# Substitutions in a nanobody against a Pseudomonas carbon storage regulator

The target was a carbon storage regulator from Pseudomonas, possibly a single domain of it. Its binding site spanned several strands, adjoining loops and part of a helix.

Target sequence: MMILLDPGSGLAVNPQDISTMRIDQVQSYEGVVLLLQIRMRTGEQLTISGHRDRPVSLLHKQLLEAK

Starting nanobody (VHH) sequence: EVQLLESGGGEVQPGGSLRLSCAASGFTFSNFDMSWYRQAPGKQREWVSTIDTGGSTRYAESVKGRFTISRDNAKNTLYLQMSSLRAEDTAVYYCAAEKPLGGFGPGEPGWSLMYWGQGTLVTVKP

Residues are numbered sequentially along each chain, not by an antibody scheme. Nothing was measured: all structures and binding effects were computed predictions.

At the start, the binder's framework lay mainly against target residues Gln25 to Tyr29. Its third complementarity-determining region (CDR3) paired with the backbone of target Thr47 and Ser49.

## Round 1: p.Phe104Leu/p.Gly110Ala

In CDR3, Phe104 rested on target Leu4 and Pro7, while Gly110 grazed target His51 and Arg54. For this variant, we'd expect binding on par with the starting design, which was retained. Leu104 lay against target Arg54 instead, and Ala110 brushed His51, suggesting that the aromatic ring was dispensable.

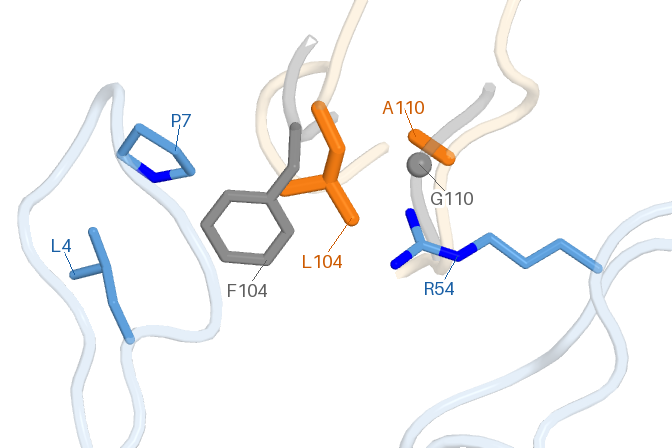
The p.Phe104Leu/p.Gly110Ala substitutions, with old side chains in gray, new ones in orange, and target Leu4, Pro7 and Arg54 in blue. Here and below, any dashes link polar atoms that lie close in one sampled model; some don't hold up in repeat predictions, and the text doesn't count them.

## Round 2: p.Gly102Thr

The backbone of CDR3 Gly102 hydrogen-bonded to target Asp6. The predicted consequence of threonine was that binding held, and glycine stayed. Thr102 preserved that bond and added a backbone bond to target Gly8, a gain perhaps offset by packing lost at binder Glu46 and Phe104.

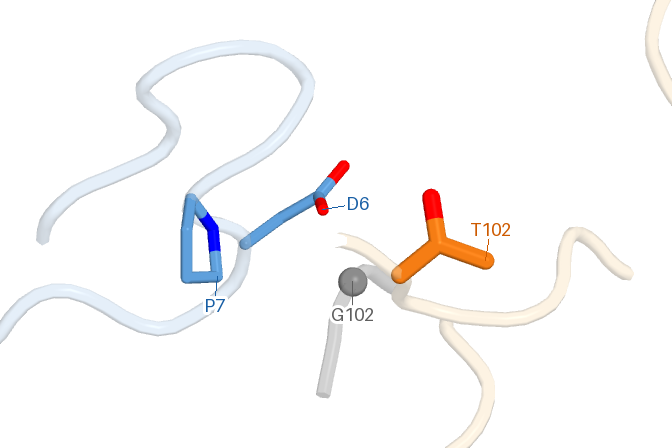
The p.Gly102Thr substitution beside target Asp6 and Pro7.

## Round 3: p.Leu101Asn/p.Gly102Asp

CDR3 Leu101 nestled against target Leu5, Asp6 and Ile48, next to the bond from binder Gly102 to target Asp6. With both replaced, the modelled association seemed to deteriorate, and the pair was dropped. The binder could not be placed reliably. Losing a hydrophobic side chain or bringing negative charge near target Asp6 could have been responsible.

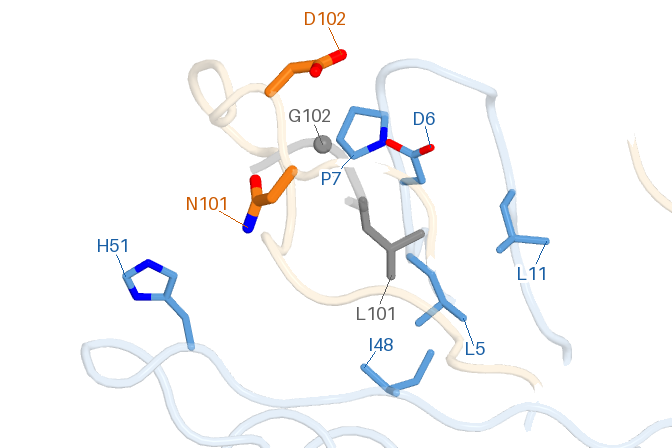
The p.Leu101Asn/p.Gly102Asp variant laid onto the earlier pose, with target Leu5, Asp6 and Ile48.

## Round 4: p.Trp111Ile

CDR3 Trp111 lay among target Ile48, Arg54, Val56 and Leu59 and hydrogen-bonded to the backbone of Arg54 and Pro55. For the isoleucine variant, we'd expect weaker binding than for the best design so far, so tryptophan stayed. No dependable binding arrangement emerged. Although hydrophobic, isoleucine probably could not cover the surface reached by the broad indole ring.

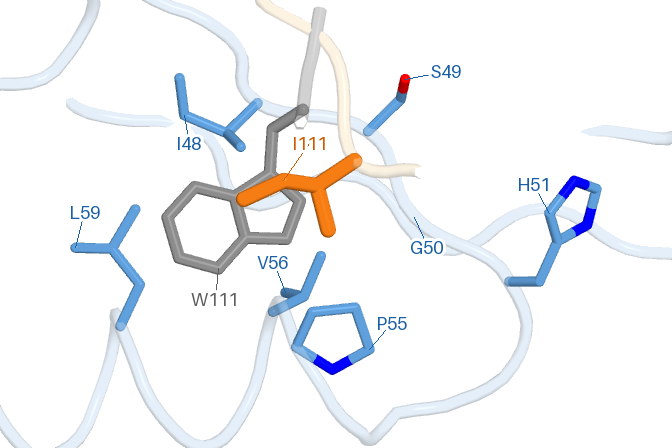
The p.Trp111Ile substitution among target Ile48, Pro55, Val56 and Leu59.

## Round 5: p.Thr57Ile/p.Met114Tyr

Thr57 in CDR2 had no consistent target contact, while CDR3 Met114 touched target Thr47 and Ser49 and paired with the Thr47 backbone. Binding was predicted to hold, and neither substitution was kept. Ile57 found no steady partner either. Tyr114 additionally reached target Leu35, but binder Glu98 and Trp111 lost hydrogen bonds to target Ser49 and Pro55, possibly cancelling the gain.

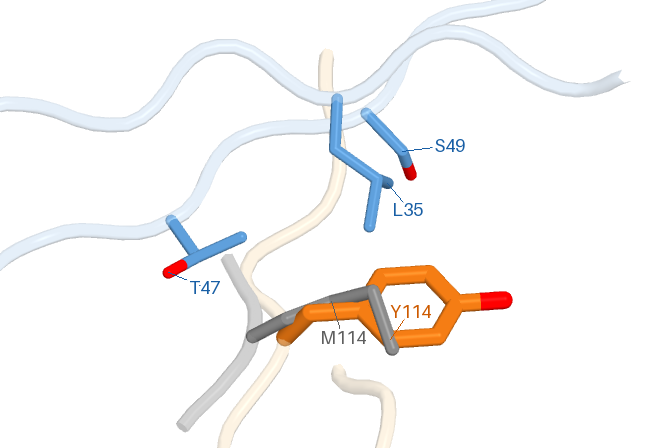
The p.Met114Tyr substitution with target Leu35, Thr47 and Ser49.

## Round 6: p.Glu108Ser/p.Trp111Ser

CDR3 Glu108 only skimmed target Arg54, whereas Trp111 covered the hydrophobic patch around target Ile48. With serine at both positions, the computed association seemed to deteriorate, and the variant was discarded. Its position on the target was uncertain. Given round 4, losing the tryptophan was the likelier cause, though position 108 may have contributed.

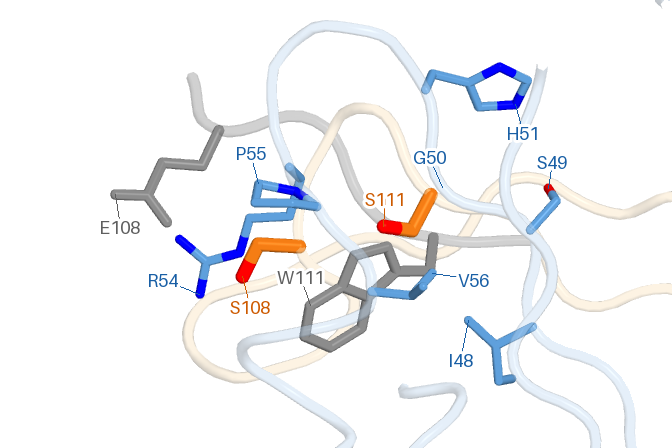
The p.Glu108Ser/p.Trp111Ser substitutions near target Ile48, Arg54 and Val56.

## Round 7: p.Phe104Tyr/p.Pro109Thr

Binder Phe104 contacted target Leu4 and Pro7, and CDR3 Pro109 lightly touched target Asp53 and Arg54. For this variant, we'd expect binding to match the best design so far, which stood. Tyr104 hydrogen-bonded to the target Leu5 backbone and leaned on Arg54, while Thr109 met target His51. The new contacts were apparently worth about as much as the old.

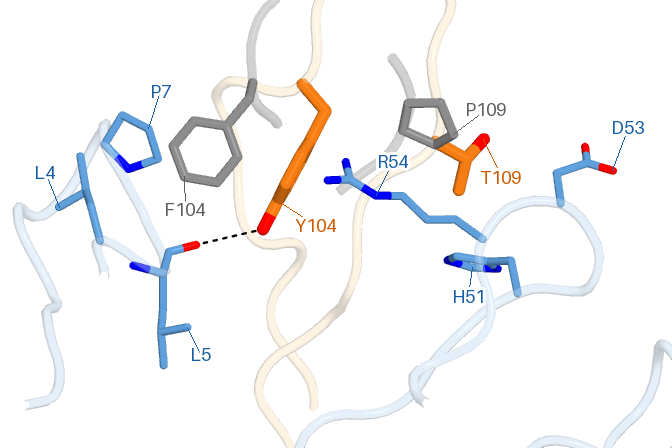
The p.Phe104Tyr/p.Pro109Thr substitutions with target Leu4, Leu5, Pro7, His51 and Arg54.

## Round 8: p.Gly102Pro/p.Met114Tyr

Binder Gly102 bonded to target Asp6, and binder Met114 lay over target Thr47 and Ser49. The predicted consequence was poorer binding, so the pair was rejected. Pro102 touched target Pro7 but lost the Asp6 bond, while Tyr114 repeated its round 5 contacts. Suspicion fell on proline, which stiffens the backbone and has no amide hydrogen to donate.

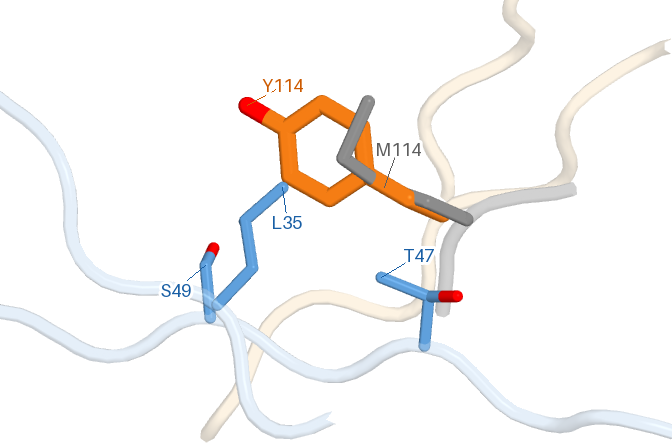
The p.Met114Tyr substitution in this pair, beside target Leu35, Thr47 and Ser49.

## Round 9: p.Leu101Val/p.Met114His

Binder Leu101 reached target Leu5, Asp6 and Ile48, while Met114 met target Thr47 and Ser49. With these substitutions, the modelled association seemed to weaken, and neither was retained. Val101 touched only target Asp6. His114 added packing against target Leu35 and Ile48 and a hydrogen bond to Ser49, which lost its bond to binder Glu98. Valine's shorter reach was a plausible cause, consistent with round 3, but it was not tested alone.

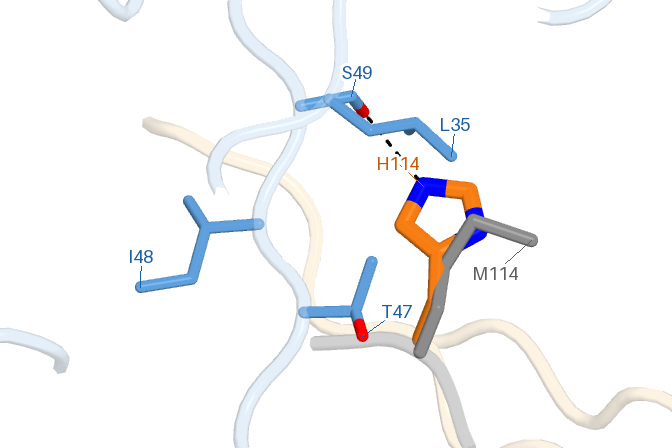
The p.Met114His substitution with target Leu35, Thr47, Ile48 and Ser49.

## Round 10: p.Met114Tyr

Binder Met114, lying on target Thr47 and Ser49, was now replaced by itself. For this variant, we'd expect binding on par with the best design so far, so methionine stayed. Tyr114 again reached target Leu35 while binder Glu98 lost its bond to target Ser49, apparently an even trade. This pointed to proline as the liability in round 8.

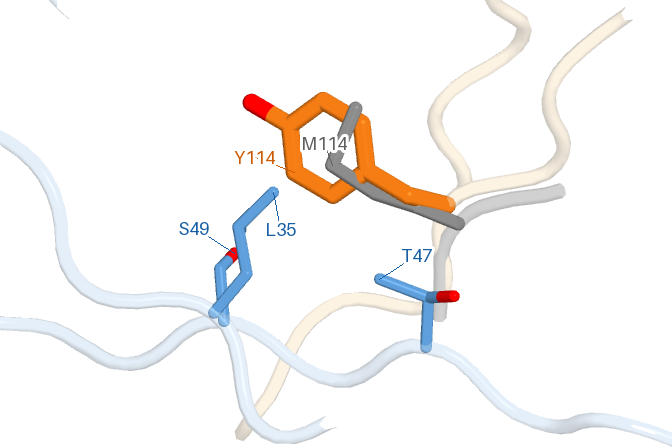
The lone p.Met114Tyr substitution against target Leu35, Thr47 and Ser49.

## Round 11: p.Ser112Ile

CDR3 Ser112 engaged target Ser49 only through backbone pairing. Binding was predicted to improve with isoleucine, and the variant became the best design so far. Ile112 kept the pairing and laid its side chain against target Ser49 and His51. This packing, with the preference of branched isoleucine for extended strands, probably outweighed hydrogen bonds lost by binder Glu98 and Trp111.

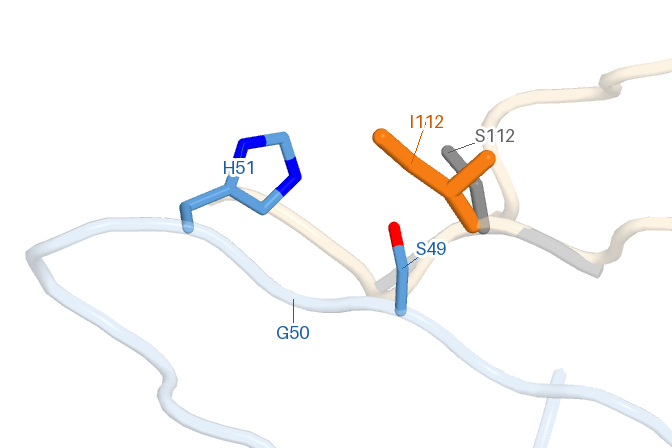
The p.Ser112Ile substitution beside target Ser49, Gly50 and His51.

## Round 12: p.Pro109Leu/p.Met114Tyr

In the updated binder, Pro109 rested on target His51 and Met114 on target Thr47. With both substitutions, the computed association seemed to improve, and both were carried forward. Leu109 stayed against target His51, Tyr114 spanned target Leu35, Thr47 and Ser49, and framework Trp47 gained contact with target Ser28. Tyrosine had been neutral earlier, so the benefit could have come from leucine, from tyrosine alongside Ile112, or from both.

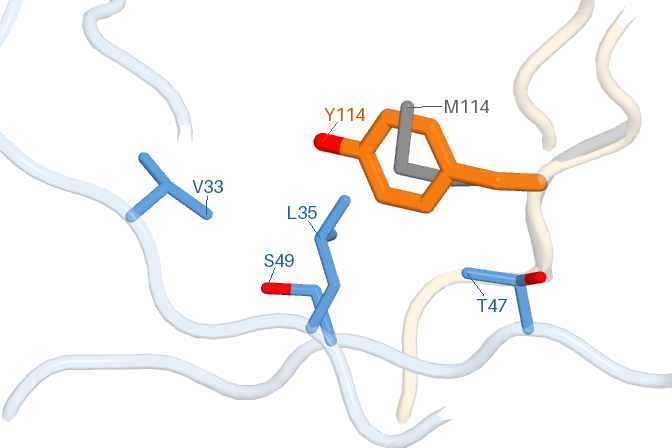
The p.Met114Tyr substitution with target Val33, Leu35, Thr47 and Ser49.

## Round 13: p.Gly110Asn

The backbone of binder Gly110 now hydrogen-bonded to target His51. For the asparagine variant, we'd expect far weaker binding, so glycine stayed. Asn110 lost that bond and merely grazed target His51 and Arg54. Contacts elsewhere shifted, including a new salt bridge from binder Lys99 to target Asp6. Alanine had been tolerated in round 1, before the His51 bond formed, so the loop may have come to need glycine, or asparagine may simply have been too bulky.

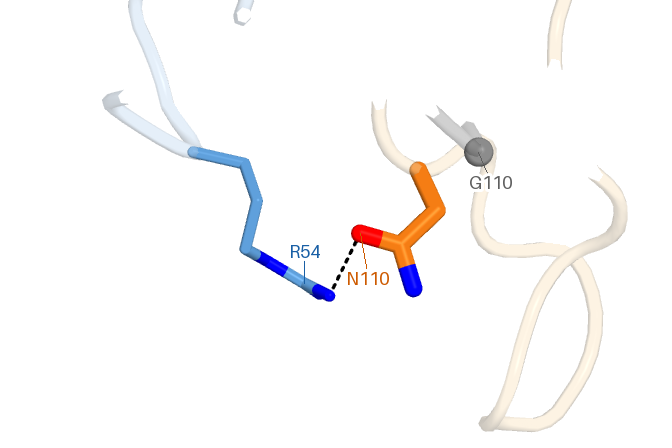
The p.Gly110Asn substitution near target Arg54.

## Round 14: p.Tyr114Leu

Binder Tyr114 covered target Leu35, Thr47 and Ser49. The predicted consequence of leucine was that binding worsened, and tyrosine was retained. Leu114 kept only the packing and backbone bond with target Thr47, suggesting that the ring's wider reach mattered in this design.

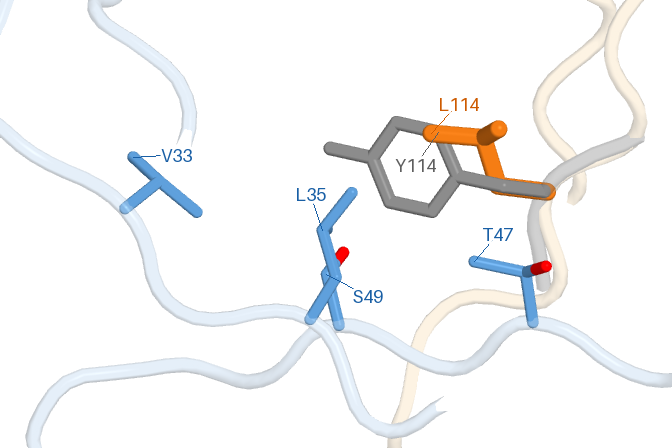
The p.Tyr114Leu substitution with target Val33, Leu35, Thr47 and Ser49.

## Round 15: p.Leu113Ile

CDR3 Leu113 made glancing contact with target Leu46, Thr47 and Ile48. With isoleucine, the modelled association seemed to deteriorate, so leucine stayed. Ile113 settled against target Ile48 and binder Leu109 gained a backbone bond to target Arg54, while binder Arg58 lost a hydrogen bond to target Tyr29. These mixed changes did not clearly explain the result.

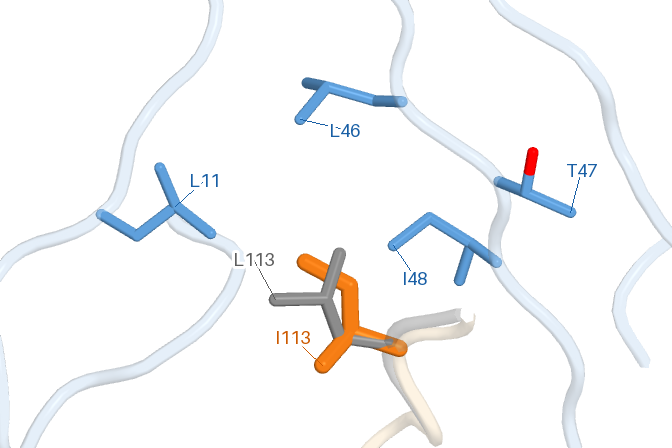
The p.Leu113Ile substitution among target Leu11, Leu46, Thr47 and Ile48.

## Round 16: p.Glu98Arg

CDR3 Glu98 had lost its bond to target Ser49 in round 11 and now lacked a steady partner. For the arginine variant, we'd expect stronger binding, and it became the best design so far. Arg98 made no lasting target contact either. Binder Leu109 gained a backbone bond to target Arg54, but that had also appeared in round 15, so the contacts left the improvement unexplained. Reversing the charge may have helped through longer-range electrostatics.

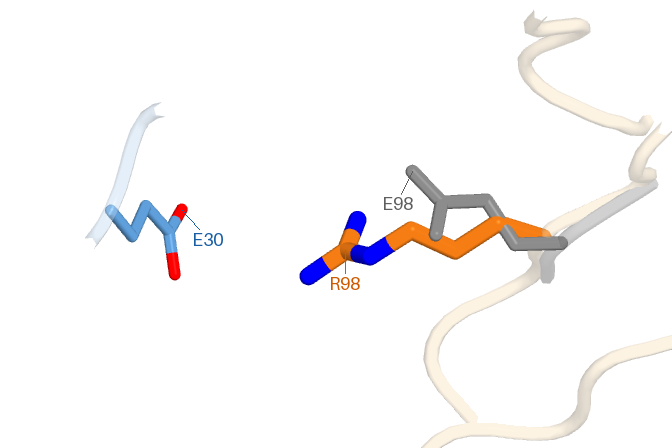
The p.Glu98Arg substitution with target Glu30.

## Round 17: p.Gly102Thr

Binder Gly102 still bonded to target Asp6 through its backbone. Binding was predicted to hold with threonine, which was not adopted. Thr102 kept that bond, added hydrogen bonds to target Asp6 and the Gly8 backbone, and rested against Gly8. The new polar contacts may only have repaid the cost of displacing water.

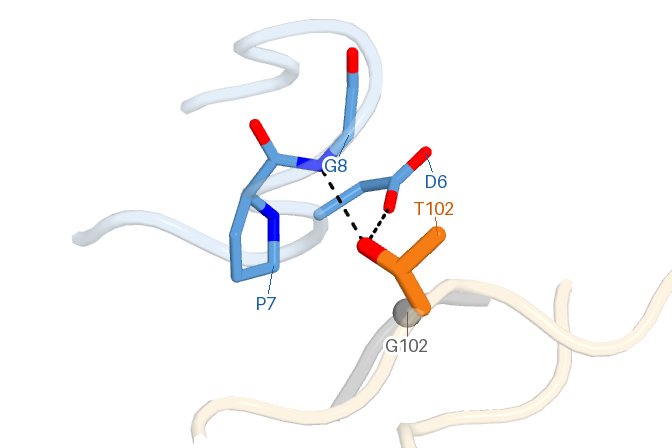
The p.Gly102Thr substitution beside target Asp6, Pro7 and Gly8.

## The design with p.Glu98Arg/p.Pro109Leu/p.Ser112Ile/p.Met114Tyr

The best design overall came from round 16 and was predicted to bind far better than the starting nanobody, with a confidently modelled interface.

Final sequence: EVQLLESGGGEVQPGGSLRLSCAASGFTFSNFDMSWYRQAPGKQREWVSTIDTGGSTRYAESVKGRFTISRDNAKNTLYLQMSSLRAEDTAVYYCAARKPLGGFGPGELGWILYYWGQGTLVTVKP

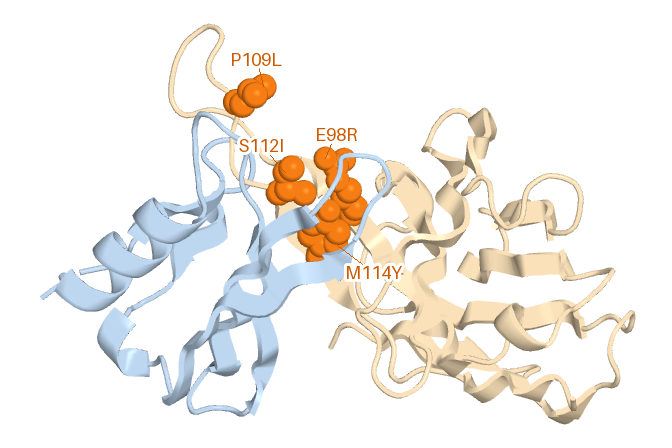
The whole complex, with the target in pale blue, the binder in pale orange, and the side chains of p.Glu98Arg/p.Pro109Leu/p.Ser112Ile/p.Met114Tyr as orange spheres.

## What this target wants from a binder

The predictions favored a CDR3 that paired its backbone with target Thr47 and Ser49 and covered the surrounding surface with large side chains. That meant tryptophan at binder position 111, against target Ile48, Val56 and Leu59, and isoleucine at 112, against target Ser49 and His51. Tyrosine at 114 and leucine at 109 were favored as a pair once Ile112 was present. Arginine at 98 and leucine at 113 were preferred for less clear reasons.

Framework Tyr37, Gln44, Arg45, Trp47 and Trp116 held the target stretch from Val26 to Tyr29, though none was varied. Binder position 102 accepted glycine or threonine, both preserving the backbone bond to target Asp6, and position 104 tolerated leucine or tyrosine in paired substitutions.

The predictions disfavored asparagine at binder position 110 most strongly. They also argued against smaller residues at 111, proline at 102, isoleucine at 113 and leucine at 114. Shortening Leu101 or making it polar looked risky too, although that evidence came only from paired substitutions.